# Designing an antibody against a WapI family immunity protein

The antibody Fv covers a largely helical surface of a WapI family immunity protein from Paenibacillus, where hydrophobic side chains lie among charged ones beside a tyrosine-bearing loop. All structures and outcomes here are computed, not measured.

Target: MKTIQIIKSDEGLITLTLYSEMSNTEKKNFYETIDAAGIEIKSGNYSVSGVLWISIEDIRLFYIELIEAHKRCKGLAKLNNYEGTLELNIEYKTRGYIEVKGTFRERHDKDNELTFNIKSDQTYLNELVKELNKIFD

Starting antibody: VH: EVQLQQSGTVLARPGASVKMSCEASGYNFTRFDMHWLKKRPGQGLEWIGTIKPGNGETSYNQRFKGKAKLTAVTSTSTAYMELSSLTNEDSAVYYCTRGLSQSSTFWGFDYWGQGTTLTVSS VL: DIQMTQTTSSLSASLGDRVTISCRASQDIEKALTWYQQKPDGTVKLLIYYASFLYSGVPSRFSGSGSGTDYSLTISNLEQEDVANYFCQQYRGNTATFGGGTKLEIK

Predicted structure:
């Protein structure tokens, strides 16, 4: 498994722990076989620890949007999974501020949902960009 | 499994309007943008426009504004394209495609319908 | 609009060969480039996006490269099922435009 820290600050924390299918009998690397993730979110006094289905395409699309937005210090990067149980948006604001916001619902047949908004600045995303570059560049 | 099923061949007269359909199955229809493309013999593909099925928001290639109108019905998971004021130049195969991303970008079209052939003749 | 050019309209190769198909943009598209395979029966598959990312389920003998205005699709260890038309698409900005295609045949 591999862990990606989306953001960590006094305002909040979001961490993804990626899992892959165990039966890898072909010439596939770990990232090509990703099918699920654990998620931890802390925002204010609210927190969740859960699981979701996610694919390499979901993460790659997020990466592409993130590196462009981070370079320009403007725009939006979205991490959404196919089922829509996670919706995570990183919005670059004026003067180098950012907001990391969205929703997480572990199951669609349950009424519980965490809505989160973590305000920070773009420097708190430098490590995320560096880690993703190591995976995809 | 993801499928995009398009309506059948259309024969039309100049000046008429036609509405063709694209029925999606095997995925959450509102999670992905739907795009429409035009293919004429001997010419490359042209992007017509995009619809976000969840809210009905559309964007069009400037060359097709006023020619094409995109709509979607979420209860039946069906996208529609209406072409108006038909001319011989509208004779083509039209494809619906699913977008790889829900953003305003065209990162790729991962599933394609089989195409609807439109023939406009007098 | 950004023009996409594939100067080679057809290509013949032998089984097991390595072939390279080129696509050129009229301006820098910053890797916003996707490759498609259209089989003789008309079905279209996405092969590669963002110039080099292999789409899920696509054989690893397909690879993409390039930056700026010049991009390439490489097929290694050519197989009979690779007989198809290969075309590129750019998506820089709010428009999508396509290359004219390169038809690959087995001699």
């Amino acid at each position: 498994m591999k862990t990606i820290q989306i953001i960590k600050s006094d305002e909040g924390l979001i961490t993804l722990t990626l899992y892959s299918e165990m039966s890898n009998t072909e010439k596939k690397n770990f990232y090509e076989t990703i099918d699920a993730a654990g998620i931890e979110i802390k925002s204010g006094n609210y927190s969740v620890s859960g699981v979701l289905w996610i694919s390499i395409e979901d993460i790659r699309l997020f990466y592409i949007e993130l590196i462009e937005a981070h370079k320009r210090c403007k725009g939006l990067a979205k991490l959404n999974n196919y089922e829509g149980t996670l919706e995570l948006n990183i919005e670059y604001k004026t003067r180098g501020y950012i907001e990391v916001k969205g929703t997480f619902r572990e199951r669609h047949d349950k009424d519980n949902e965490l809505t989160f908004n973590i305000k920070s600045d773009q420097t708190y995303l430098n490590e995320l960009v560096k880690e993703l570059n190591k995976i995809f560049d | 499994e993801v499928q995009l099923q398009q309506s059948g061949t259309v024969l039309a007269r100049p000046g008429a309007s036609v509405k063709m359909s694209c029925e999606a199955s095997g995925y959450n229809f509102t999670r992905f943008d739907m795009h429409w493309l035009k293919k004429r013999p001997g010419q490359g593909l042209e992007w017509i426009g995009t619809i976000k099925p969840g809210n009905g928001e559309t964007s069009y290639n400037q060359r097709f504004k006023g020619k094409a109108k995109l709509t979607a019905v979420t209860s039946t998971s069906t996208a529609y394209m209406e072409l108006s004021s038909l001319t011989n130049e509208d004779s083509a195969v039209y494809y619906c495609t699913r977008g790889l991303s829900q953003s305003s970008t065209f990162w790729g079209f991962d599933y394609w319908g089989q195409g609807t052939t439109l023939t406009v003749s007098s | 609009d950004i023009q996409m050019t594939q100067t080679t309209s057809s290509l013949s190769a032998s089984l097991g060969d390595r072939v390279t198909i080129s696509c050129r943009a009229s301006q820098d598209i910053e890797k916003a480039l996707t490759w498609y395979q259209q089989k003789p029966d008309g079905t279209v598959k996405l092969l590669i996006y963002y110039a080099s990312f292999l789409y899920s389920g696509v054989p690893s003998r397909f690879s993409g490269s390039g930056s700026g205005t010049d991009y390439s699709l490489t097929i290694s260890n050519l197989e009979q099922e690779d007989v198809a038309n290969y075309f590129c698409q750019q998506y820089r900005g709010n428009t999508a435009t396509f290359g004219g295609g390169t038809k690959l045949e087995i001699k």

Numbering is sequential along each chain. Antibody residues and edits are labelled VH or VL; all other residues are the target's. Each step edits the baseline, the best design so far.

## Step 1

Problem: What follows from VH Leu100→Ser + Ser103→Thr + VL Glu30→Asp? The original residues respectively touch Leu61, hydrogen-bond to Glu65 and sit near the like-charged Glu68.

Solution: By the model, binding is far less likely. No reliable pose emerges, but losing hydrophobic cover on Leu61 is a plausible cost.

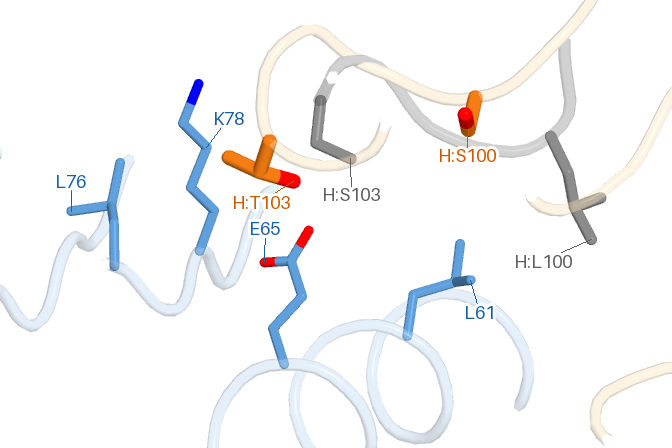
VH Ser103→Thr + Leu100→Ser near Leu61 and Glu65, with old side chains gray, new ones orange and target residues blue. The close-ups each come from a single predicted structure, whose polar contacts are dashed; some don't hold up in repeat predictions, and the text doesn't count them.

## Step 2

Problem: How does VH Tyr27→Trp + Phe32→Leu + Ser101→Asn + VL Phe53→Tyr fare? The VH rings meet Tyr82, the serine meets Leu61, and VL Phe53 nestles among Arg60, Tyr63, Ile64 and Phe136.

Solution: The model finds it far less likely to bind and cannot place it confidently. Reshaping two aromatic patches together may spoil the fit.

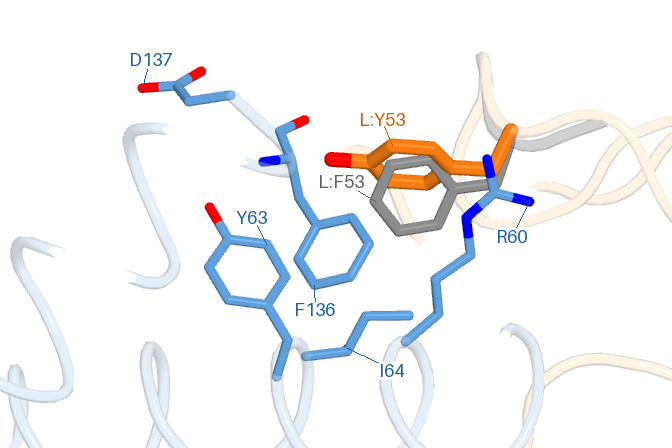
VL Phe53→Tyr among Arg60, Tyr63, Ile64 and Phe136.

## Step 3

Problem: What about VH Asn28→Thr + Ser103→Asp + VL Tyr50→Gln? These positions graze Tyr82, hydrogen-bond to Glu65 and cover Ile64.

Solution: Predicted binding becomes much less likely, with no dependable pose. The aspartate may repel Glu65, while glutamine offers Ile64 less hydrophobic surface.

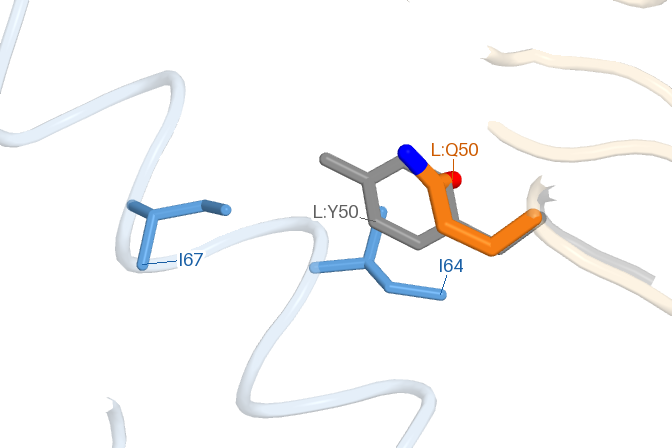
VL Tyr50→Gln beside Ile64 and Ile67.

## Step 4

Problem: What does VH Gly26→Ser + Tyr27→Gly + VL Tyr50→Lys + Ser56→Arg do? The VH pair holds Tyr82 through a backbone hydrogen bond and packing; the VL pair contacts Ile64 and Glu57.

Solution: This variant is far less likely to bind, by the model. Its placement is uncertain, but removing two rings probably sacrifices packing.

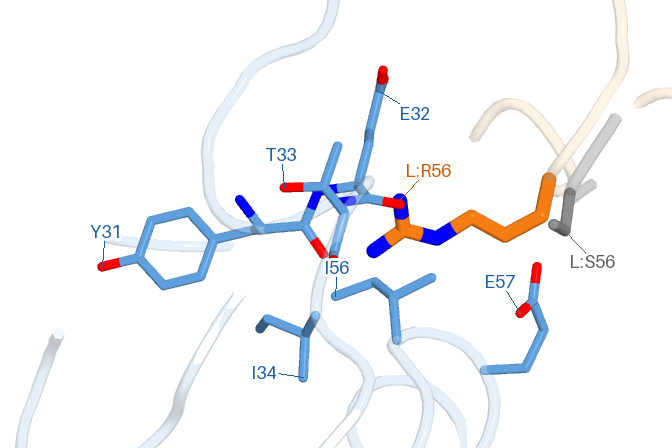
VL Ser56→Arg near Ile56 and Glu57.

## Step 5

Problem: What comes of VH Gly26→Ala + Arg31→Glu + VL Tyr49→Phe + Leu54→Arg? The glycine and leucine make backbone hydrogen bonds with Tyr82 and Arg60, respectively. VH Arg31 pairs with Glu87, and framework residue VL Tyr49 rests against Glu57, Arg60 and Ile64.

Solution: The modelled chance of binding falls sharply, leaving no trustworthy pose. Charge reversal probably turns the Glu87 salt bridge into repulsion.

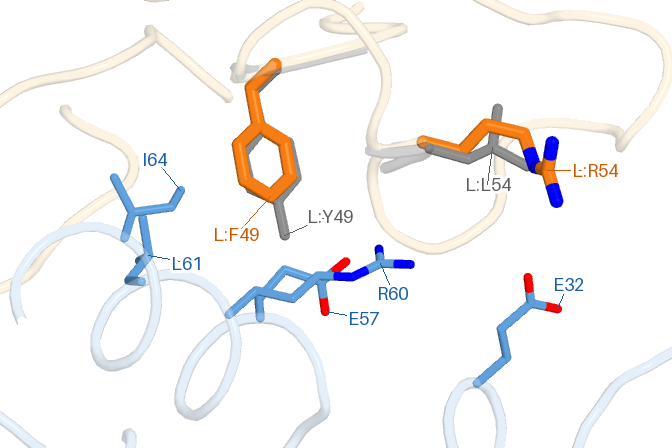
VL Tyr49→Phe + Leu54→Arg around Glu57, Arg60 and Ile64.

## Step 6

Problem: How does VH Ser104→Asn + VL Ser52→Lys + Leu54→Val + Tyr91→Thr fare? Only the leucine has a steady contact, its backbone hydrogen bond with Arg60.

Solution: The design is more likely to bind, by the model, and becomes the baseline. VL Lys52 hydrogen-bonds to the Phe136 backbone, VL Val54 keeps the Arg60 bond, and VH Asn104 brushes Glu65. VL Thr91 makes no steady contact, and VH Tyr27 loses its packing against Tyr82. Lysine's longer reach may explain the gain, although no edit is tested alone.

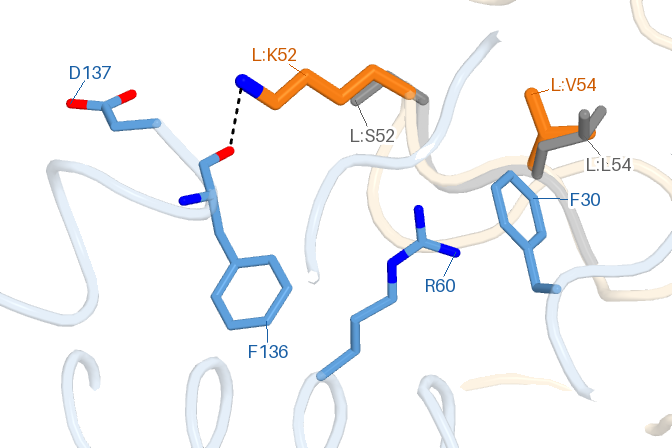
VL Leu54→Val + Ser52→Lys near Arg60, Phe136 and Asp137.

## Step 7

Problem: What happens with VH Leu100→Val + Ser103→Ala + VL Tyr49→Arg? The leucine touches Leu61, the serine Glu65 and Lys78, and the tyrosine Glu57, Arg60 and Ile64.

Solution: The model rates binding far less likely and settles on no pose. Alanine lacks the hydroxyl for bonding Glu65, and arginine may repel Arg60.

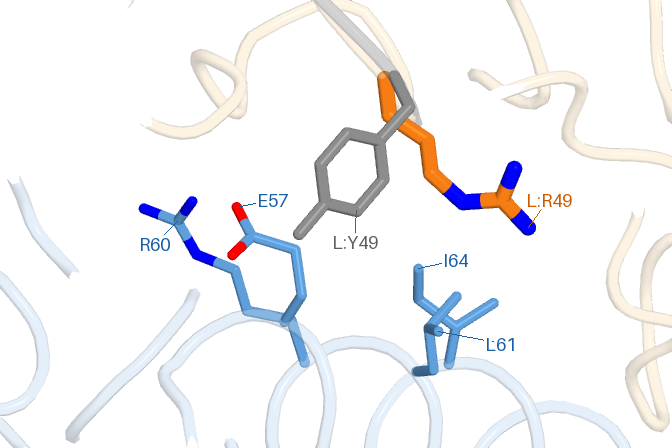
VL Tyr49→Arg facing Glu57, Arg60 and Ile64.

## Step 8

Problem: Where does VH Leu100→Ile + VL Tyr49→Asp + Lys52→Arg lead? The old side chains meet Leu61, the helical face around Arg60, and the Phe136 backbone.

Solution: Binding is much less likely in the model. Contacts are uncertain, but aspartate removes a broad ring and may repel Glu57.

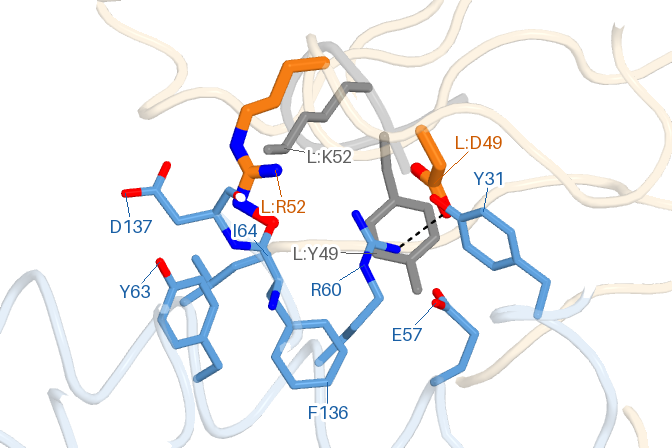
VL Tyr49→Asp + Lys52→Arg with Glu57, Arg60 and Phe136.

## Step 9

Problem: What about VH Leu100→Phe + Ser101→Asn + VL Tyr55→Asn? The leucine covers Leu61, the serine skims Leu61 and Glu65, and the tyrosine leans on Glu57.

Solution: The computed likelihood of binding drops steeply, without a convincing pose. Phenylalanine may crowd Leu61, while losing the tyrosine may uncover Glu57.

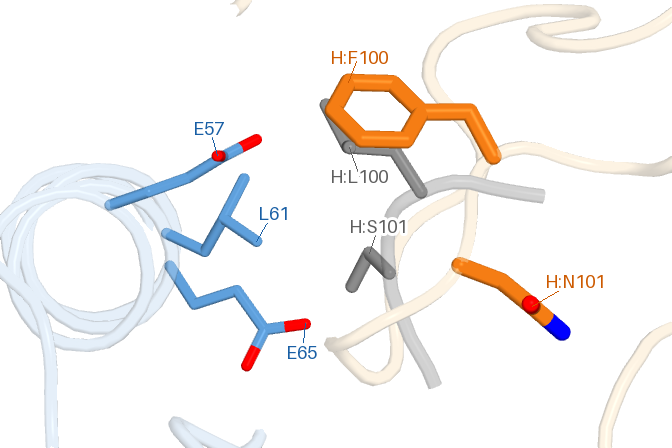
VH Leu100→Phe + Ser101→Asn beside Glu57, Leu61 and Glu65.

## Step 10

Problem: What does VH Phe32→Trp + Arg98→Asn + VL Ser56→Asp change? The phenylalanine presses against Tyr82, the arginine grazes it, and the serine hydrogen-bonds to Glu57.

Solution: By the model, the antibody is far less likely to bind. Its position is unresolved, though an acid facing Glu57 is a reasonable suspect.

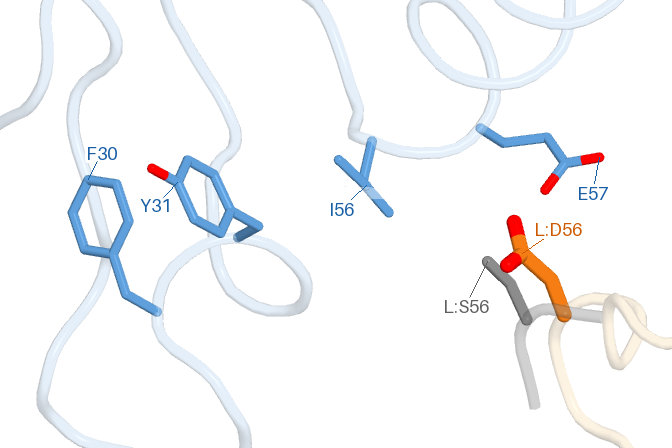
VL Ser56→Asp near Ile56 and Glu57.

## Step 11

Problem: What follows from VH Leu100→Val + Ser103→Trp + Trp107→Arg + VL Tyr50→Ala? The serine contacts Glu65 and Lys78; the others together cover Leu61, Ile64 and Ile67.

Solution: Modelled binding becomes far less likely, and no clear pose remains. Smaller or charged side chains probably suit this hydrophobic patch poorly.

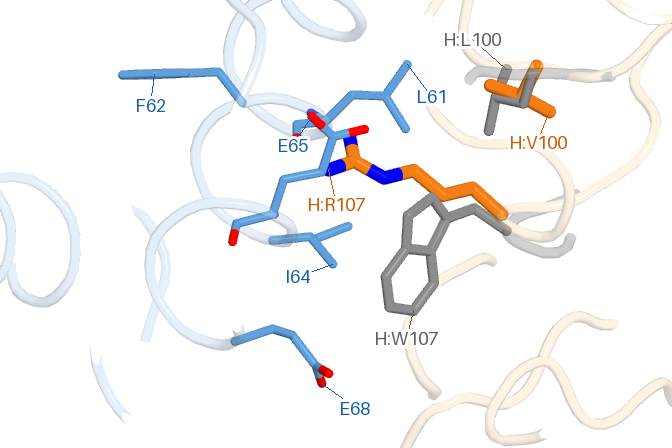
VH Trp107→Arg + Leu100→Val over Leu61 and Ile64.

## Step 12

Problem: What happens with VH Asn28→Thr + Phe32→Tyr + Asp33→Tyr in CDR-H1? Only the phenylalanine steadily touches the target, at Tyr82.

Solution: The model judges this design more likely to bind, making it the baseline. VH Tyr32 retains the Tyr82 packing, VH Thr28 brushes that ring, and VH Arg31 gains contact with Gly84. VH Tyr33 has no steady partner. The loop may sit better, but these contacts do not reveal which edit matters.

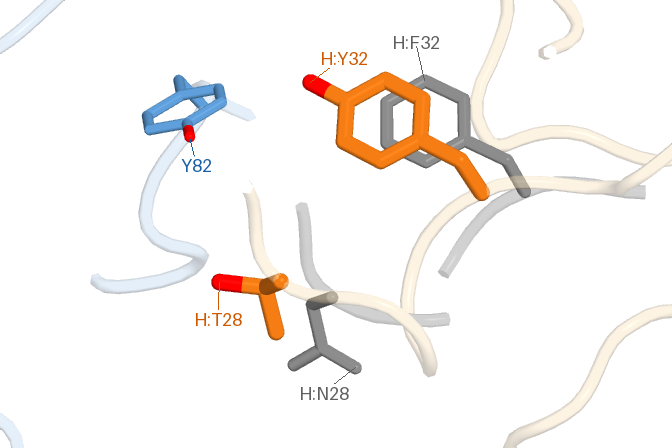
VH Phe32→Tyr + Asn28→Thr beside Tyr82.

## Step 13

Problem: How does VH Lys52→Tyr + Phe106→Pro + Trp107→Phe fare? The first two positions lack steady contacts; the tryptophan spans Leu61 and Ile64.

Solution: It is predicted to be far less likely to bind. VH Phe107 meets Ile64 and Glu65, while the other edited positions remain unengaged. VH Ser101 trades Leu61 packing for a Glu65 hydrogen bond, and VH Tyr32 loses Tyr82. New hydrogen bonds, also reaching Asn80 and Arg60, apparently cannot replace the lost packing.

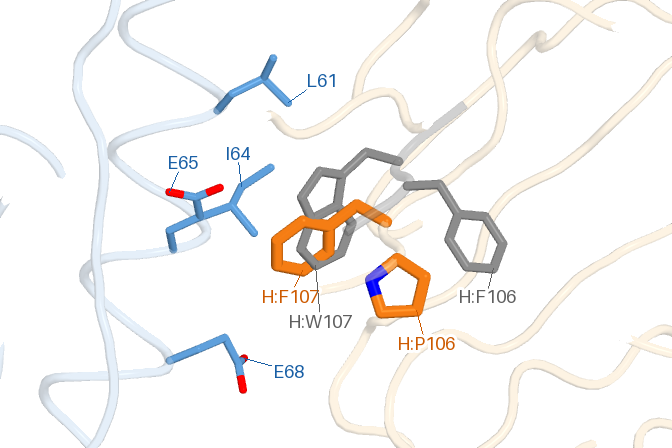
VH Trp107→Phe + Phe106→Pro near Leu61, Ile64 and Glu65.

## Step 14

Problem: What comes of VH Tyr32→Val + Arg98→Lys + Ser103→Thr + VL Val54→Leu? The tyrosine and, faintly, the arginine touch Tyr82; the serine bonds to Glu65 and the valine to Arg60.

Solution: Binding is far less likely, by the model. Neither VH Val32 nor VH Lys98 holds Tyr82, VH Thr103 touches Lys78 instead of bonding Glu65, and VL Leu54 only grazes Arg60. These losses probably outweigh a new salt bridge between VL Lys52 and Asp137. VL Leu54 bonds to Arg60 in the starting design, so leucine itself may not be responsible.

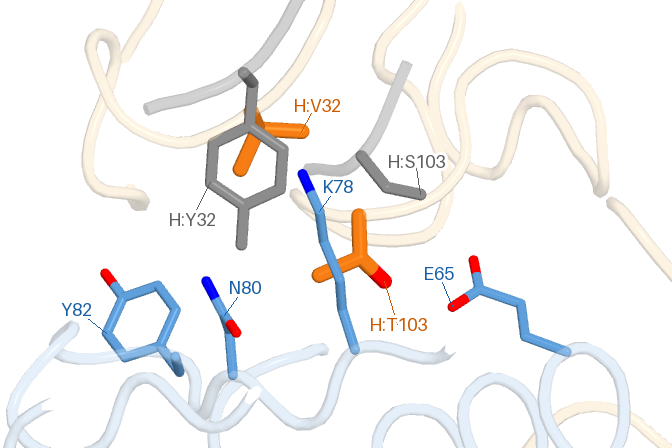
VH Ser103→Thr + Tyr32→Val with Glu65, Lys78 and Tyr82.

## What the target wants

The best design combines the edits of steps 6 and 12. By the model, it is far more likely to bind than the start, with a confidently predicted interface.

Final antibody: VH: EVQLQQSGTVLARPGASVKMSCEASGYTFTRYYMHWLKKRPGQGLEWIGTIKPGNGETSYNQRFKGKAKLTAVTSTSTAYMELSSLTNEDSAVYYCTRGLSQSNTFWGFDYWGQGTTLTVSS VL: DIQMTQTTSSLSASLGDRVTISCRASQDIEKALTWYQQKPDGTVKLLIYYAKFVYSGVPSRFSGSGSGTDYSLTISNLEQEDVANYFCQQTRGNTATFGGGTKLEIK

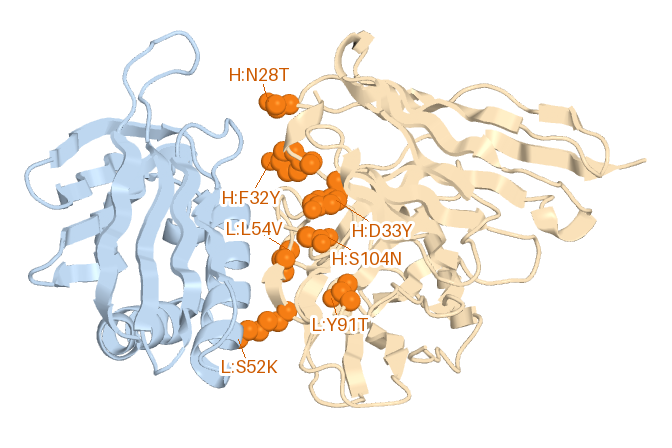
The final complex, with the target pale blue, the binder pale orange and side chains differing from the start as orange spheres.

Because the edits come in groups, individual preferences are inferred. The predictions favor hydrophobic cover around Leu61 and Ile64, supplied by VH Leu100, VH Trp107, VL Tyr49, VL Tyr50 and VL Phe53. They also favor aromatic rings at VH 27 and VH 32 against Tyr82, and at VL 55 against Glu57.

Around this core, they favor VH Arg31 opposite Glu87, small hydrogen-bonding serines at VH 103 and VL 56 for Glu65 and Glu57, and VL Lys52 reaching the Phe136 backbone. They argue against placing acids opposite the target's glutamates, shrinking the contacting rings, or trading central packing for extra polar bonds.